Engineer: The target is Rap guanine nucleotide exchange factor 1 (epac-1) from Caenorhabditis elegans, possibly just one domain of it.

Target sequence: CGYSVMAGKAEKILEYVLETRIDALGDDISELDVFVEDFILTHDAFMPDNTVCNFLKSYYFRTPYRATRDSITDSCTEEVRCKRRVVQFVYVWCSLLRVNFFLNPVTNSFVEELFCHVIDDRKRLGGMEDILTRIGSIR

Starting minibinder, 118 residues: DAEEYIKLWEEALRLDPEDPWALWRLARAYLGKGQHDRALDVLEKALSIDPDDPQVWWFMGLVYRRMGRLEKAAEHFERAVELAPDDEHYLKILARVYEELGRKEEAEKLYRRARELK

Co-folded model of the target and the binder:
């Protein structure tokens, strides 16, 4: 049984994937979660690629906590975590779809855009080195 | 919607019956709707066009796994690994199916191979 999803429900499912399933992979993304796999393989029918990419971009730029002086480090850590989640998801996405991911101009151009954002963010955020390595390996 | 998406790609196949994009997208859509037999039919057509495409073998394995046909899933995943022996994702997925089948020693060998590709 696939996902019975309206557009709003699809975004909540993707948010769940990013916040609970991608994080559970830890640093070894190659241990693939079946729920993540199912979403990536079947989403095309209920959540178009451009909608997925738009949501991922929105999530990438989240700043979930407005820092005070004492919590600035926590805010930066959460911001970097959101970026790591997106890059990890995209890595899994292209690894599962392989040539079909790159022949699709929507997903292919999103990787290039995301790479540029990671490069820019590395200038101001610490802890981006693993993220840069991961997005670079996709290209 | 899913029904309109399927109709779009079914029309594309009417115009070009061997269009690999249409076959691929239909297989994904059928799998998403739980229409496993239809997904397999489309994937068999894709194999008739290119029998050495590891992604088609891999995807058929996923459909069989969803059906609970773990021995069949393993057979198809094994073919994908033969065709792409350095693909970390194919190795890990096959290893997980071996674990589900109780073939733990074989699963460990594949996990070790996948770690070595890192």
């Amino acid at each position: 049984c696939g996902y019975s999803v309206m557009a709003g429900k699809a975004e909540k499912i993707l948010e769940y994937v990013l916040e609970t399933r991608i994080d559970a992979l830890g640093d070894d993304i190659s241990e693939l979660d079946v729920f993540v796999e199912d979403f990536i393989l079947t989403h095309d029918a209920f959540m178009p690629d451009n909608t997925v990419c738009n949501f991922l971009k929105s999530y990438y730029f989240r700043t979930p906590y407005r820092a005070t002086r004492d919590s600035i480090t926590d805010s930066c850590t959460e911001e970097v975590r959101c970026k790591r989640r997106v890059v990890q998801f995209v890595y899994v996405w292209c690894s599962l779809l392989r040539v079909n991911f790159f022949l699709n101009p929507v997903t292919n151009s999103f990787v290039e855009e995301l790479f540029c954002h990671v490069i820019d963010d590395r200038k101001r955020l610490g802890g981006m080195e693993d993220i840069l390595t991961r997005i670079g390996s996709i290209r | 919607d899913a029904e309109e998406y399927i109709k779009l790609w079914e029309e594309a196949l009417r115009l070009d019956p061997e269009d690999p994009w249409a076959l691929w997208r239909l297989a994904r859509a059928y799998l998403g709707k739980g229409q496993h037999d239809r997904a397999l039919d489309v994937l068999e057509k894709a194999l008739s066009i290119d029998p050495d495409d590891p992604q088609v073998w891999w995807f058929m394995g996923l459909v069989y796994r969803r059906m609970g046909r773990l021995e069949k899933a393993a057979e198809h995943f094994e073919r994908a690994v033969e065709l792409a022996p350095d693909d970390e994702h194919y190795l890990k997925i096959l290893a997980r199916v071996y674990e589900e089948l109780g073939r733990k020693e074989e699963a460990e060998k594949l996990y070790r191979r996948a770690r070595e590709l890192k």

What is the site like?

Analyst: It is mostly helical, with flanking loops, and mixes acidic, polar and hydrophobic side chains. Every structure and binding outcome here is predicted, not measured.

Engineer: Take R to H at position 28. The arginine hydrogen-bonds to the target's I40 and L41 backbone, pairs with D44 and touches L97. Which is predicted to bind more tightly, this variant or the start?

Analyst: The start, by far. The variant cannot be placed reliably on the target. Histidine probably lacks the reach and charge for those bonds.

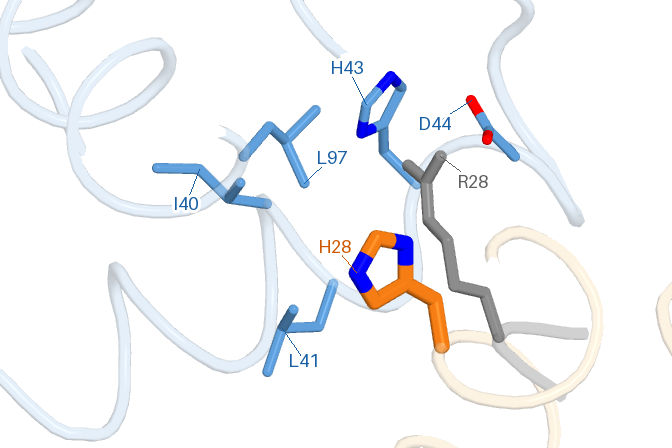
R to H at position 28, old side chain gray and new orange, with target I40, L41, D44 and L97 in blue. Only one of the repeated predictions is pictured each time, with dashes for its possible hydrogen bonds; the text goes by what most predictions agree on, which may be fewer bonds.

Engineer: Binder Y5 hydrogen-bonds to target D44 and rests against it and A45. Does Y to V at position 5 outperform the start?

Analyst: No, they are predicted to perform alike. Valine makes no lasting contact, and binder R28 trades target D44 for D49. The tyrosine's hydrogen bond seems dispensable.

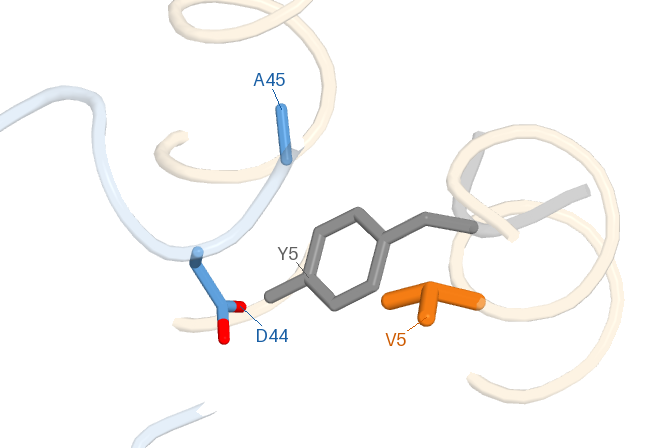
Y to V at position 5, with target D44 and A45.

Engineer: Is Y to M at position 5, replacing that same tyrosine, an improvement?

Analyst: No, predicted binding is on par. Methionine only grazes target D44. Binder A2 gains contact with target A45 while binder R28 loses its salt bridge, perhaps an even trade.

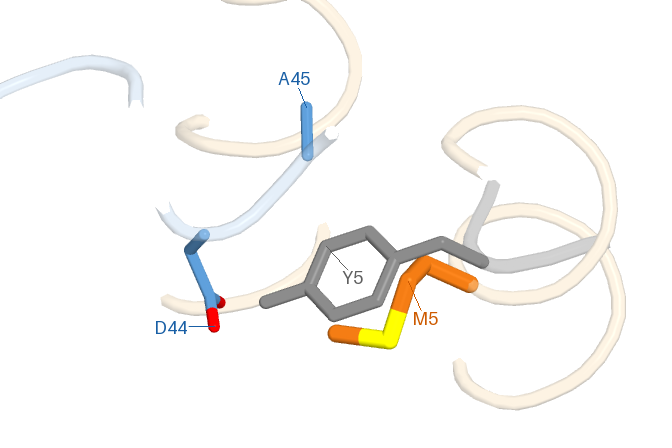
Y to M at position 5, with target D44 and A45.

Engineer: How does Y to L at position 5 change affinity?

Analyst: It is predicted to raise it, making this variant the current lead. Leucine sits against target D44. Its shape may fit better than the other three, though the contacts don't clearly explain the gain.

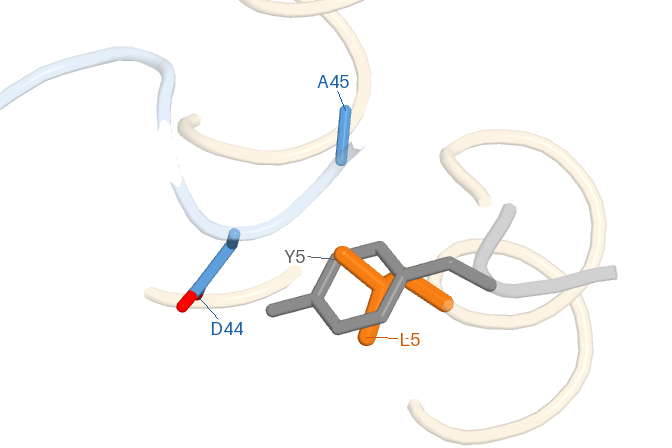
Y to L at position 5, with target D44 and A45.

Engineer: Binder L62 touches target L41, and binder D87 pairs with target R98. How would L to M at position 62 with D to E at position 87 change engagement?

Analyst: Modelled engagement is about unchanged, so neither is kept. Methionine adds target E37 and glutamate retains the salt bridge, so both seem to do much the same jobs as before.

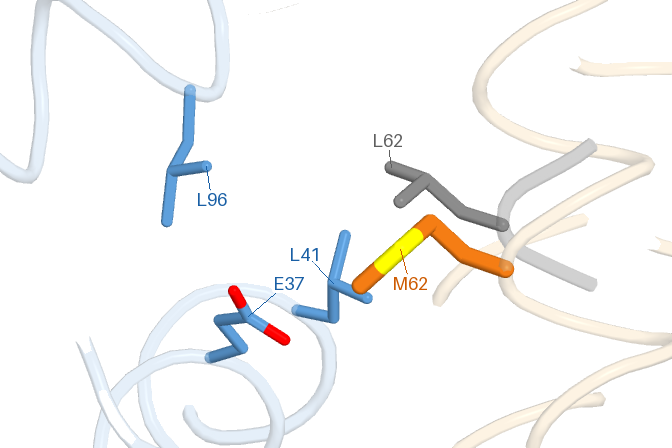
L to M at position 62, with target E37, L41 and L96.

Engineer: Take W to Y at position 21 with I to F at position 93. The tryptophan touches target N100 and N104, the isoleucine target L32. Which binds more tightly, this variant or the current lead?

Analyst: The variant is predicted to, and both changes carry forward. Tyrosine adds target L103, and phenylalanine shifts to target L96. Better packing against these leucines may help, but the changes can't be separated.

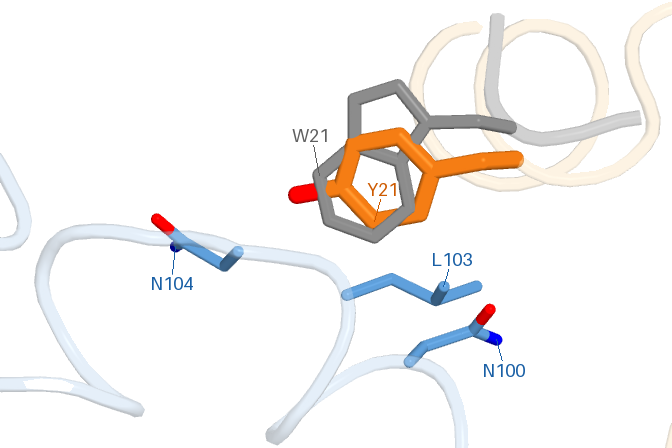
W to Y at position 21, with target N100, L103 and N104.

Engineer: Next come Y to E at position 21, G to R at position 32 and L to Q at position 62. The tyrosine meets target N100, L103 and N104, the glycine brushes T42, and the leucine touches L41. Does this variant outperform the current lead?

Analyst: No, it is predicted to underperform badly, with no dependable bound arrangement. Polar replacements may spoil the packing, or arginine may crowd the space by the glycine.

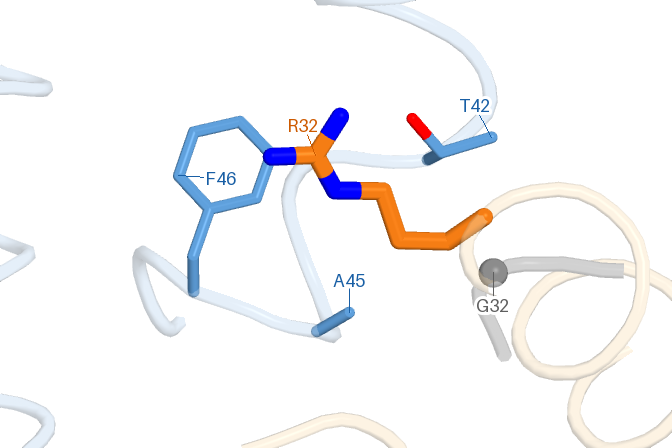
G to R at position 32, with target T42, A45 and F46.

Engineer: Consider D to W at position 1, R to L at position 25 and L to F at position 62. The aspartate's backbone bonds to target A45, the arginine pairs with D44 and D49, and the leucine touches L41. Is this an improvement?

Analyst: No, computed binding is on par, so the current lead stays. Tryptophan bonds to the target's D44 backbone and lies against A45 and P48, and phenylalanine adds E37. Binder L25 has no lasting contact, so added packing may offset lost salt bridges.

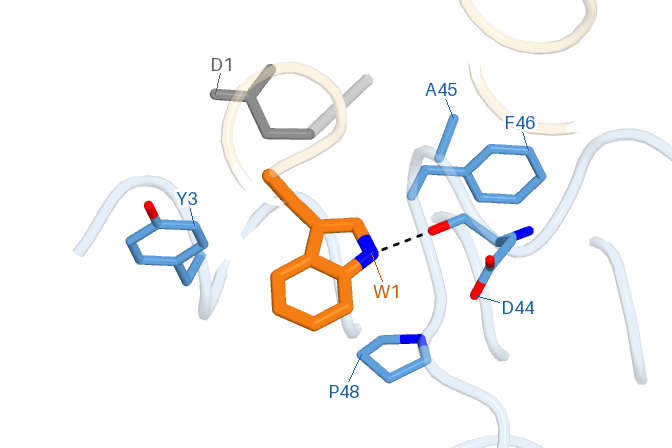
D to W at position 1, with target D44, A45 and P48.

Engineer: How do Y to A at position 21 and F to I at position 93 change affinity? The tyrosine covers target N100, L103 and N104, the phenylalanine target L96.

Analyst: They are predicted to lower it sharply. Alanine loses that patch, and isoleucine returns to target L32. Earlier leads tolerate isoleucine here, which points toward the missing ring at position 21 without isolating it.

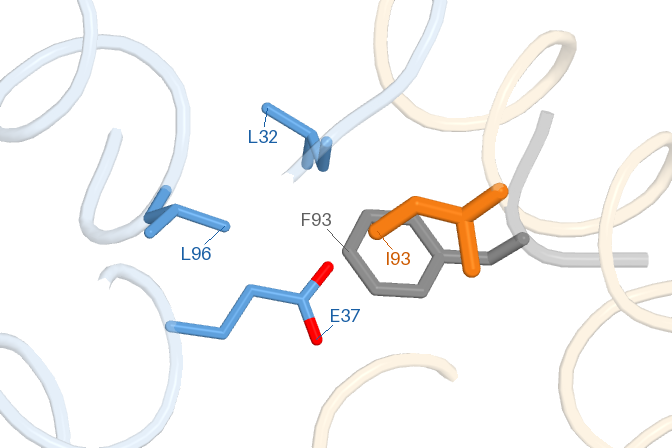
F to I at position 93, with target L32, E37 and L96.

Engineer: Now take A to P at position 2, Q to Y at position 55 and L to M at position 62. The alanine grazes target A45, the glutamine touches R98 and the leucine L41. How would engagement change?

Analyst: Predicted engagement strengthens greatly, and this becomes the current lead. Proline settles against target A45, and methionine spans target E37 and L41. Tyrosine hydrogen-bonds to the target's L96 backbone and lies along L97 and R98. The methionine also appears in an earlier tie, so the other two may matter more, though neither is tested alone.

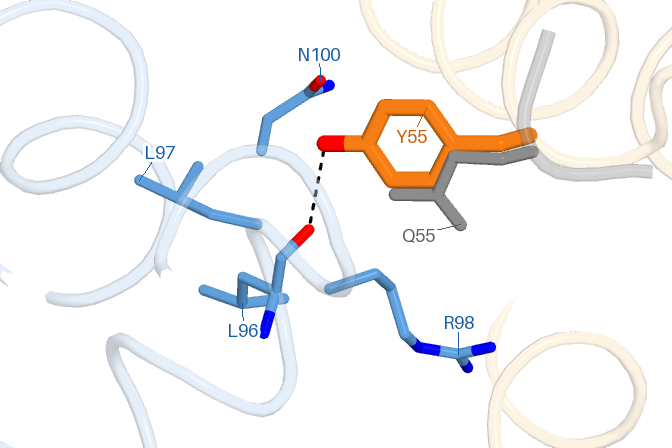
Q to Y at position 55, with target L96, L97, R98 and N100.

Engineer: Compare E to Q at position 88 plus K to Y at position 118 with the current lead. The glutamate skims target S30, while the lysine bonds to S30 and pairs with D28. Which binds more tightly?

Analyst: Neither; the predictions look equivalent, and the current lead stays. Glutamine still skims target S30, while tyrosine makes no lasting contact. The terminal lysine's bonds probably contribute little.

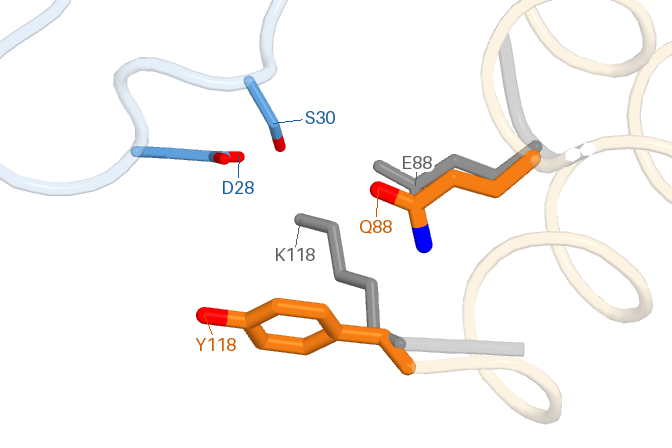
K to Y at position 118 and E to Q at position 88, with target D28 and S30.

Engineer: Binder Y90 only brushes target R98. Does Y to L at position 90 outperform the current lead?

Analyst: No, its predicted binding is far weaker. Leucine holds no target contact, binder Y55 loses its backbone hydrogen bond, and binder W24 leaves target L97. The ring at position 90 may brace the residues that do the binding.

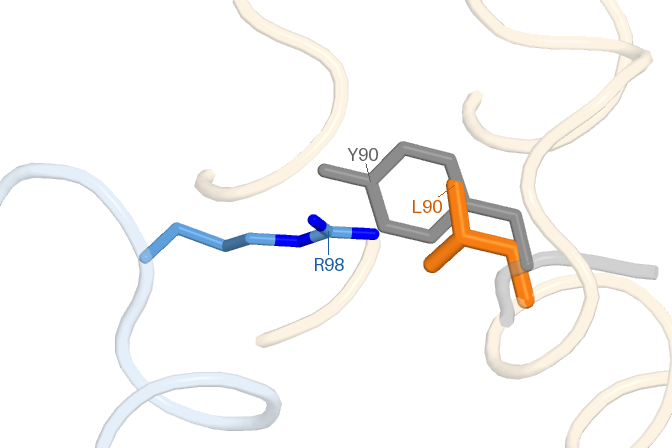
Y to L at position 90, with target R98.

Engineer: Is P to L at position 2 with Y to Q at position 90 an improvement? The proline rests on target A45, and the tyrosine brushes target R98.

Analyst: No, it's a predicted step backward. Leucine keeps target A45, while glutamine has no stable contact. Lost support from the ring again fits, though position 2 could contribute.

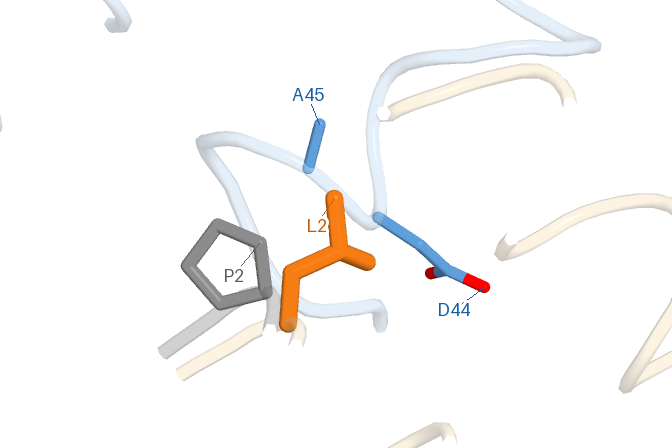
P to L at position 2, with target D44 and A45.

Engineer: How do L to S at position 31, Y to W at position 55 and R to W at position 96 change affinity? The leucine touches target T42, the tyrosine target L96 through R98, and the arginine touches target L32 and pairs with E37.

Analyst: They are expected to lower it greatly. Binder W55 keeps the tyrosine's contacts, but serine loses target T42. Binder W96 meets target L32 and V34, giving up the salt bridge. Those losses are plausible causes, though none is isolated.

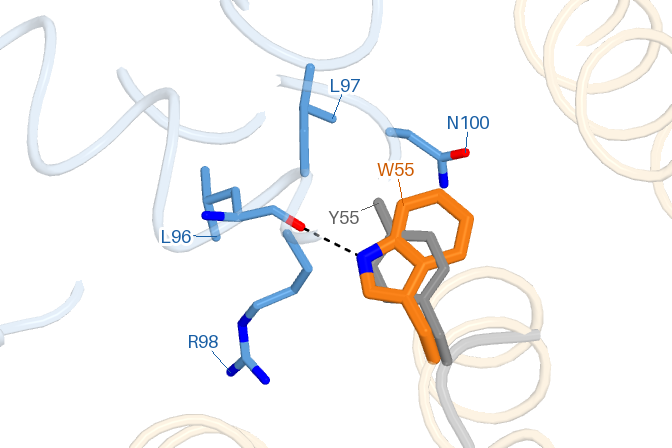
Y to W at position 55, with target L96, L97, R98 and N100.

Engineer: Which design is best overall?

Analyst: The one carrying P2, L5, Y21, Y55, M62 and F93. Its interface is confidently modelled, and its predicted binding is far better than the start's.

Final sequence: DPEELIKLWEEALRLDPEDPYALWRLARAYLGKGQHDRALDVLEKALSIDPDDPYVWWFMGMVYRRMGRLEKAAEHFERAVELAPDDEHYLKFLARVYEELGRKEEAEKLYRRARELK

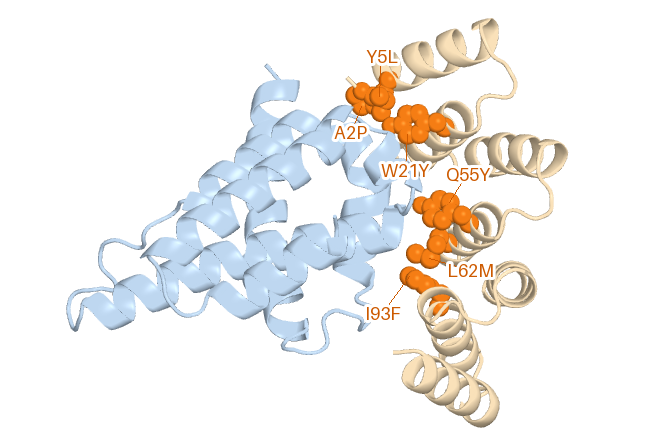
The final complex, target pale blue and binder pale orange, with side chains that differ from the start as orange spheres.

Engineer: What does this target want from a binder?

Analyst: The predictions favor arginines facing its acidic residues. Binder R28 pairs with target D44 and bonds to the nearby backbone, while binder R25, R66 and R96 reach target D44 and D49, D38, and E37 respectively.

They also favor aromatic rings over the target's leucines: binder Y21 on L103, W24 and Y55 on L97, W58 and F93 on L96, and F59 on L41. Leucine is the best residue tried at binder position 5, and binder P2, L31 and M62 add nonpolar packing. Tyrosine is preferred at position 90 despite its slight contact.

They disfavor histidine at binder position 28 and losing the ring at 90. On evidence from combined changes only, they also disfavor small or acidic residues at 21, polar ones at 31 or 62, arginine at 32 and tryptophan at 96.